User: The target is the frog (Neobatrachia) vitelline membrane outer layer protein 1 homolog: MLWVLIGSTLLLQATLGSSRTISVSNGGPWGDWGRTEYCPFGTKAKGFNLLVERPQGDGDDTALNGIELYCSYPTKSVKSAAISSSKGSWGDWTGEHWCSEGFLISFSLRVERPIGDGDDTAANNIEFQCSDYKILRGNGGEWGDWGAFSSFCRDGICGITTRVEKPQGRGDDTALNDVKFECC

The starting minibinder is: QELEELLAMMSPKQRAAFEAYLESRKNPNAKNGVVTFDPKEVAEESGSKEIEEAFLRLFPAFMQQQ

In silico complex, binder last:
């Protein structure tokens, strides 16, 4: 009885100690980090969708408001769950993207940096690499610069945390400024 | 350099697709198209296991520098 408890404790500790976070250097510093959301056990992110606010005129106000990951088992592109962390309140979902093989393992952000003010930085688009290195570009904004790809979650992405400025009487100023992912 | 090595493994059509993808990342005001690139198609069309292994090692390393 005592040795069974020790064995179980050791196994749980080893399992809990294996997660890692991937990030990029060009994300914006504004807003609060949301809660990390994880794929259900046994699933990892295989697809994604973007919540994107489109401009009403000038074409330079596009803002990414959310990233939704679709958790799936290795061999099926079926939504066992959807995870997103914090999201803004505006925009439309732009369309699903799925790895044909494996899971999402790496990402890069397209970020527009305003001149002058400094608090209008926002991510406009995201790309992922799949386990087979296929590149999936989101249907996000058309402005800003792409940064370098993150390091890899070799066994797949399984969690998301977003940094979002929430609407506080400003209407459509909500923006996703940064994102990080958990490896499993 | 690594880009030249990657391009040498590609057909003319594959090179055009990859160069279009890279250009779409460099131009800060380029209109979005859905521009994707599938490196496994390059590796599989080579018909050589050695080329496949070299390409799939070099491609992700190159992309992490972009």
């Amino acid at each position: 009885m005592l040795w069974v408890l020790i064995g179980s404790t050791l196994l749980l500790q080893a399992t809990l100690g294996s997660s890692r976070t991937i990030s990029v250097s060009n994300g914006g510093p504004w807003g609060d980090w949301g809660r990390t959301e994880y794929c259900p056990f046994g699933t990892k992110a295989k697809g994604f969708n973007l919540l994107v606010e489109r401009p009403q005129g000038d074409g330079d106000d596009t803002a990414l408001n959310g990233i939704e990951l679709y958790c799936s088992y290795p061999t099926k592109s079926v939504k066992s769950a959807a995870i997103s962390s914090s999201k803004g309140s505006w925009g439309d979902w732009t369309g699903e993207h799925w790895c044909s093989e494996g899971f999402l393992i790496s990402f890069s952000l397209r970020v527009e940096r305003p001149i002058g003010d400094g608090d209008d930085t926002a991510a406009n688009n995201i790309e992922f690499q799949c386990s087979d290195y296929k590149i999936l570009r989101g249907n996000g904004g058309e402005w800003g610069d792409w940064g370098a790809f993150s390091s890899f979650c070799r066994d797949g992405i399984c969690g998301i945390t977003t940094r979002v400025e929430k609407p506080q009487g400003r209407g459509d100023d909500t923006a996703l400024n940064d994102v990080k992912f958990e490896c499993c | 350099q690594e880009l030249e090595e990657l391009l040498a493994m590609m057909s003319p059509k594959q090179r055009a697709a990859f160069e279009a993808y890279l250009e779409s990342r460099k131009n800060p005001n380029a209109k979005n198209g859905v521009v994707t690139f599938d490196p496994k198609e390059v590796a599989e069309e080579s018909g050589s296991k050695e080329i496949e292994e070299a390409f799939l090692r070099l491609f992700p390393a190159f992309m992490q520098q972009q």

How does it sit?

Expert: On the binder's second helix, Tyr21 and Arg25 converge on target Glu127. A loop runs along target Ile135, and the fourth helix covers target Tyr133, Phe149 and Phe152. All structures and outcomes here are computed predictions, not measurements. Each mutant is compared with the reference, the best design so far.

User: Lys40 to Tyr replaces a salt bridge to target Glu101, and Gln66 to Glu changes a residue grazing target Gly147 and Ala148. I claim this binds better. Agree?

Expert: Disagree; it is predicted to bind worse. Glu66 packs on Ala148, but Tyr40 only brushes target Asp132, probably poor compensation for the salt bridge.

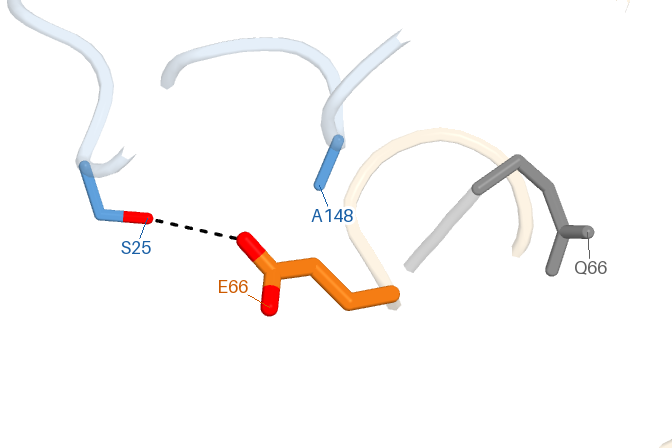
Gln66 to Glu near target Ser25 and Ala148, with the old side chain gray, the new orange and target residues blue. Each close-up shows one of several predicted models, with close polar atoms joined by dashes; a bond that most other predictions lack is treated as absent in the text.

User: Arg25 pairs with target Glu127 and contacts Trp146, Gly147 and Phe149; Asn29 rests on target Trp143. Are Arg25 to Asn and Asn29 to Phe likely to strengthen binding?

Expert: No, predicted binding is far weaker, with no reliable pose. Asparagine lacks arginine's charge and reach, a plausible cause.

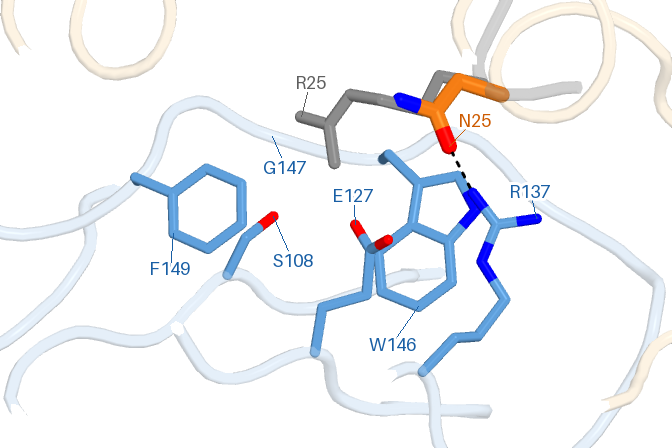
Arg25 to Asn, with target Glu127, Trp146 and Phe149.

User: Thr36 grazes target Ile135, and Gln66 grazes Ala148. Are Thr36 to Gln and Gln66 to Phe beneficial, detrimental or neutral?

Expert: Detrimental, by prediction. Neither gains a firm contact, and binder Phe37 loses its backbone hydrogen bond to Ile135, suggesting a disturbed loop.

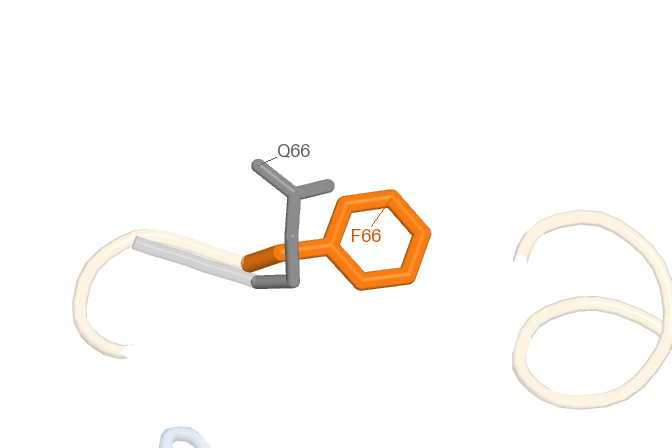
Gln66 to Phe, with no target residue close enough to draw.

User: Tyr21 hydrogen-bonds to target Glu127 and packs on Ile135; Pro60 packs on target Tyr133 and Phe152. Tyr21 to Lys with Pro60 to Ile binds better: agree?

Expert: Disagree; modelled binding is much worse, and the placement is uncertain. Lysine could pair with Glu127 but may not replace the ring's packing.

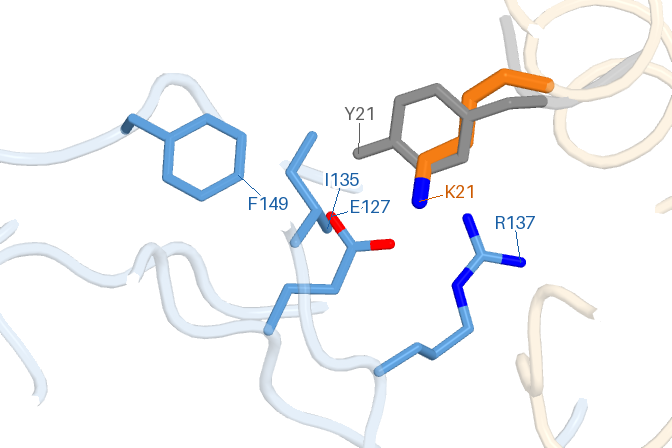
Tyr21 to Lys, with target Glu127 and Ile135.

User: Gly33 skims target Arg137, while Asp38 packs on target Lys134 near Asp132. Should Gly33 to Ala and Asp38 to Ser strengthen binding?

Expert: Yes, the prediction improves, making this the reference. Ser38 keeps the packing, and binder Val34 now meets Arg137, although Phe37's backbone bond goes. Removing a negative charge beside Asp132 probably relieves repulsion.

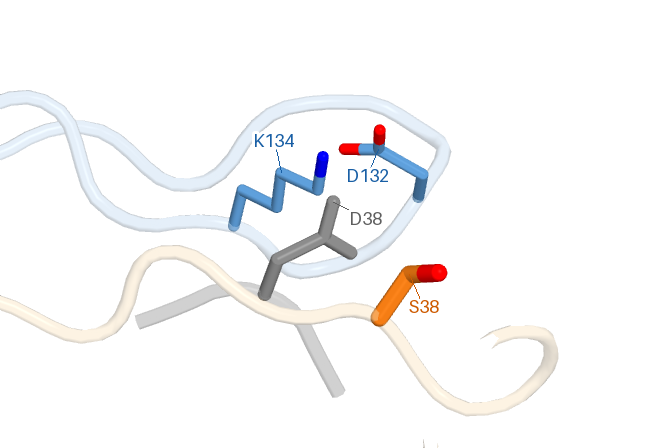
Asp38 to Ser, with target Asp132 and Lys134.

User: Ser24 hydrogen-bonds to target Arg137, which Ala33 skims. How would you label Ser24 to Gly with Ala33 to Lys?

Expert: Predicted detrimental. Neither holds a steady contact. Glycine gives up the hydroxyl, and lysine may be repelled by Arg137.

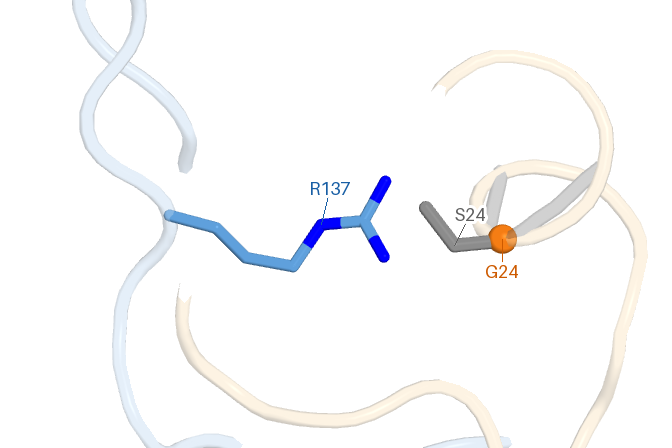
Ser24 to Gly, with target Arg137.

User: Tyr21 sits against target Glu127 and Ile135, and Leu56 against Tyr133. I claim Tyr21 to Glu with Leu56 to Ala binds better.

Expert: I disagree; it is computed to bind far worse, without a dependable pose. Glutamate probably repels Glu127, while alanine offers Tyr133 little surface.

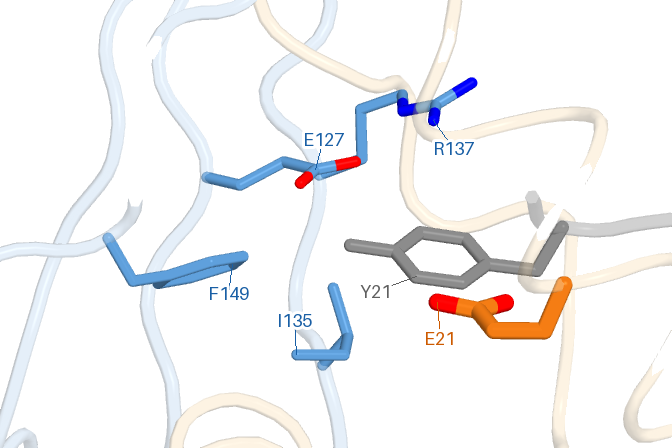
Tyr21 to Glu, with target Glu127 and Ile135.

User: Pro28 rests on target Trp143; Gln64 hydrogen-bonds to target Ser150's backbone and packs on Phe152. Will Pro28 to Ala and Gln64 to Leu help?

Expert: No, expected binding drops sharply, and no clear pose emerges. Leucine's side chain cannot hydrogen-bond, and losing proline may loosen the loop.

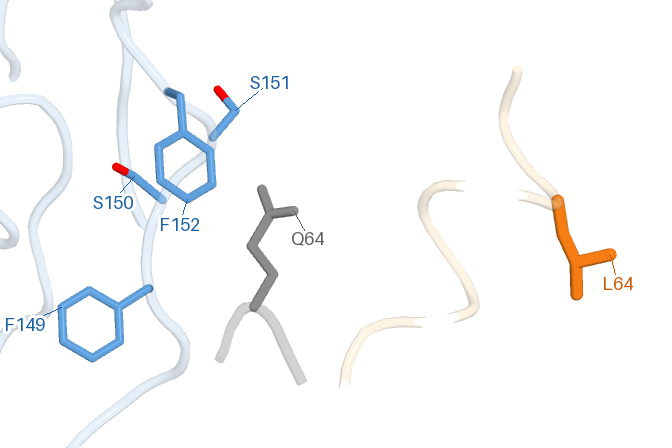
Gln64 to Leu, with target Phe149, Ser150 and Phe152.

User: Phe37 brushes target Lys134, and Pro60 lies on Tyr133 and Phe152. Which label fits Phe37 to Leu with Pro60 to Ile?

Expert: Strongly detrimental in the prediction, with no trustworthy pose. Isoleucine may fit poorly against those rings, but it never appears alone.

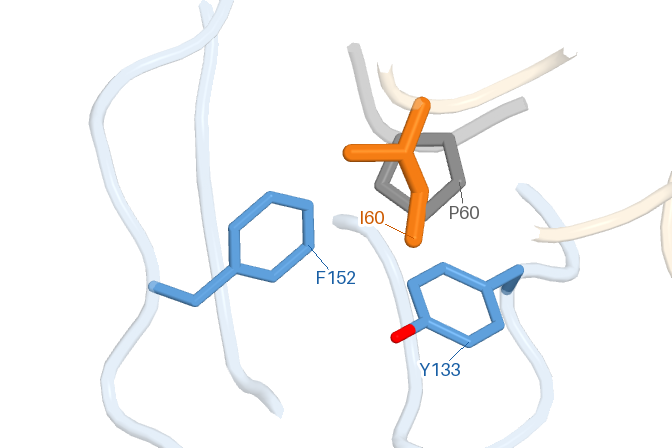
Pro60 to Ile, with target Tyr133 and Phe152.

User: Tyr21 and Arg25 both bond to target Glu127, and Arg25 now also to Ser108. Tyr21 to Phe with Arg25 to Glu binds better: agree?

Expert: Disagree; predicted binding is far worse, with the pose unresolved. Glu127 loses both polar partners and would face a like charge, which probably explains it.

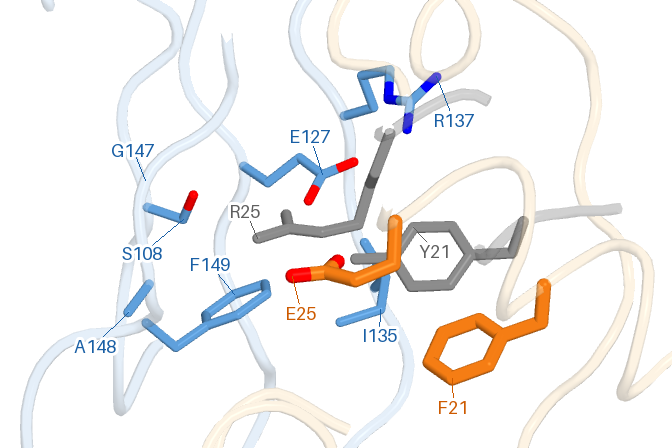
Tyr21 to Phe and Arg25 to Glu, with target Ser108, Glu127 and Ile135.

User: Leu56 packs on target Tyr133, and Met63 on target Phe149. Are Leu56 to Gln and Met63 to Leu likely to strengthen binding?

Expert: Yes, in the prediction, so this becomes the reference. Both retain their packing, and Leu63 adds a backbone hydrogen bond to Phe149, though binder Ser38 leaves Lys134. Leucine may seat the helix better, but either substitution could be responsible.

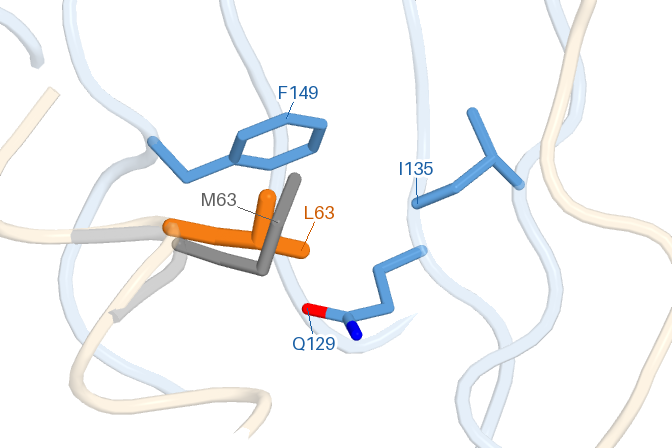
Met63 to Leu, with target Gln129, Ile135 and Phe149.

User: Thr36 grazes target Lys134, and Leu63 holds Phe149. What label suits Thr36 to Asp with Leu63 to Phe?

Expert: Predicted to be severely detrimental, leaving no credible pose. Phenylalanine may be too bulky, or aspartate may upset the loop.

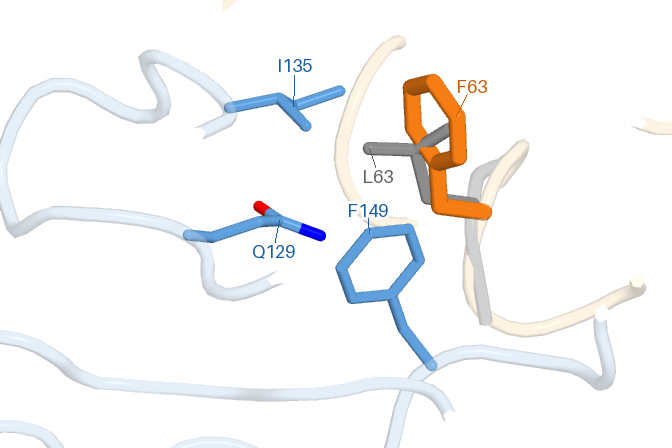
Leu63 to Phe, with target Gln129, Ile135 and Phe149.

User: Tyr21 contacts target Glu127 and Ile135, and Pro39 packs on Tyr133. I claim Tyr21 to Asn with Pro39 to Met binds better.

Expert: Disagree; the modelled outcome is much worse, with no settled placement. Asparagine is probably too short to bridge both residues, and methionine lacks proline's rigidity.

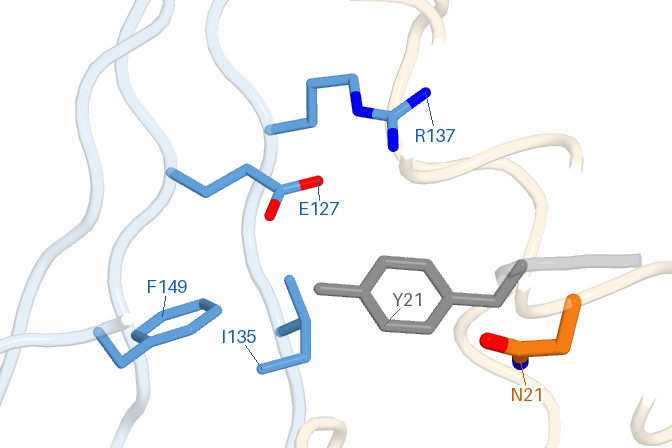
Tyr21 to Asn, with target Glu127 and Ile135.

User: Thr36 skims target Lys134, and Ser38 now packs on Asp132. Would Thr36 to Gln and Ser38 to Trp strengthen binding?

Expert: No, they are expected to weaken it greatly, and the pose is unreliable. Tryptophan may crowd the site, though Gln36 also featured in an earlier setback.

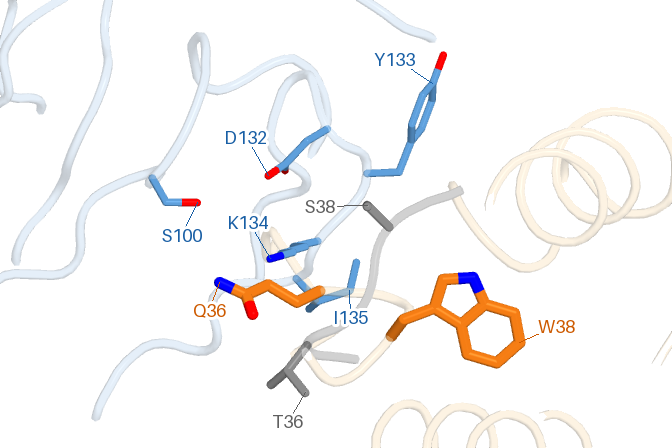
Thr36 to Gln and Ser38 to Trp, with target Asp132, Lys134 and Ile135.

User: Asn32 hydrogen-bonds to target Arg137, and Pro60 packs on Tyr133 and Phe152. Choose a label for Asn32 to Asp with Pro60 to Val.

Expert: Beneficial, by prediction; this is the new reference. Asp32 forms a salt bridge with Arg137, and Val60 keeps both ring contacts. Binder Arg25 and Gln56 gain hydrogen bonds to target Ser108 and Tyr133, respectively. The charge pairing plausibly helps, and valine, smaller than isoleucine, may fit more easily.

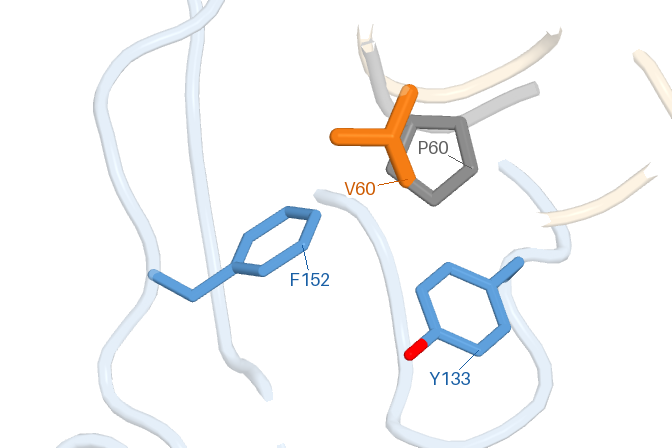
Pro60 to Val, with target Tyr133 and Phe152.

User: Val35 packs and pairs backbones with target Ile135; Val60 lies on Tyr133 and Phe152. Val35 to Ala with Val60 to Ser binds better: agree?

Expert: Disagree; computed binding is far worse. Ser60 still meets both rings, but Ala35 and binder Val34 lose hold of Ile135. Reduced hydrophobic packing probably outweighs a regained salt bridge from binder Lys40 to target Glu101.

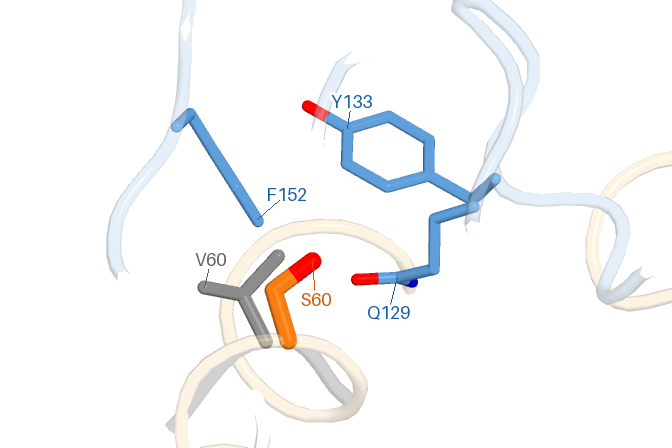
Val60 to Ser, with target Gln129, Tyr133 and Phe152.

User: Glu41 forms a salt bridge with target Lys134; Gln64 packs on Phe149 and bonds to Ser150's backbone. Are Glu41 to Leu and Gln64 to Arg likely to help?

Expert: No, predicted binding falls steeply. Leu41 has no steady contact, and Arg64 packs along target Phe149 to Ser151 without the hydrogen bond. Binder Asp32's salt bridge also goes, so lost polar pairings are the likely cause.

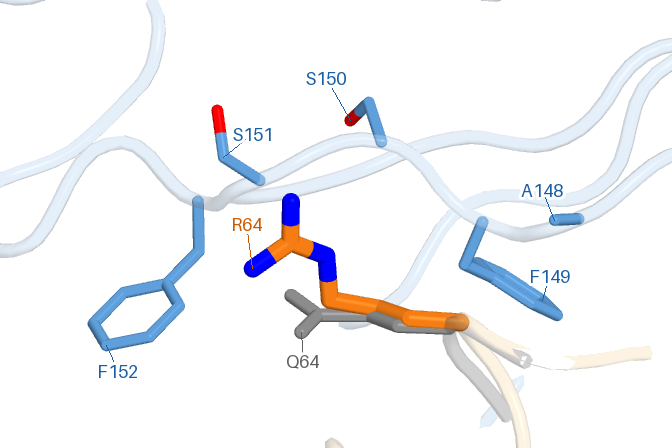
Gln64 to Arg, with target Phe149, Ser150 and Ser151.

User: Which design is best, and what does this target want?

Expert: The best carries Asn32 to Asp, Gly33 to Ala, Asp38 to Ser, Leu56 to Gln, Pro60 to Val and Met63 to Leu. It is predicted to bind far better than the start, with a confidently modelled interface.

Its sequence is: QELEELLAMMSPKQRAAFEAYLESRKNPNAKDAVVTFSPKEVAEESGSKEIEEAFQRLFVAFLQQQ

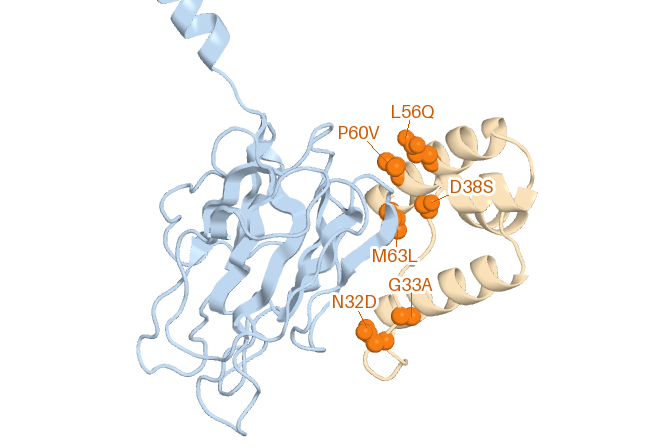
The final complex, target pale blue and binder pale orange, with changed side chains as orange spheres.

Substitutions came in pairs, so individual roles are inferred. The predictions favor binder Tyr21 and Arg25 around target Glu127, supplying a hydrogen-bonding ring and a long positive side chain. Target Arg137 suits Ser24's hydroxyl and Asp32's negative charge, while target Lys134 pairs with Glu41. Binder position 38 appears best small and uncharged.

They also favor modest hydrophobic side chains: binder Val34 and Val35 on target Ile135, Val60 on Tyr133 and Phe152, and Leu63 on Phe149. Binder Gln56 and Gln64 add hydrogen bonds to Tyr133 and Ser150's backbone. The predictions argue against acids facing target Glu127 or Asp132, a positive charge near Arg137, and large rings at binder positions 38 and 63.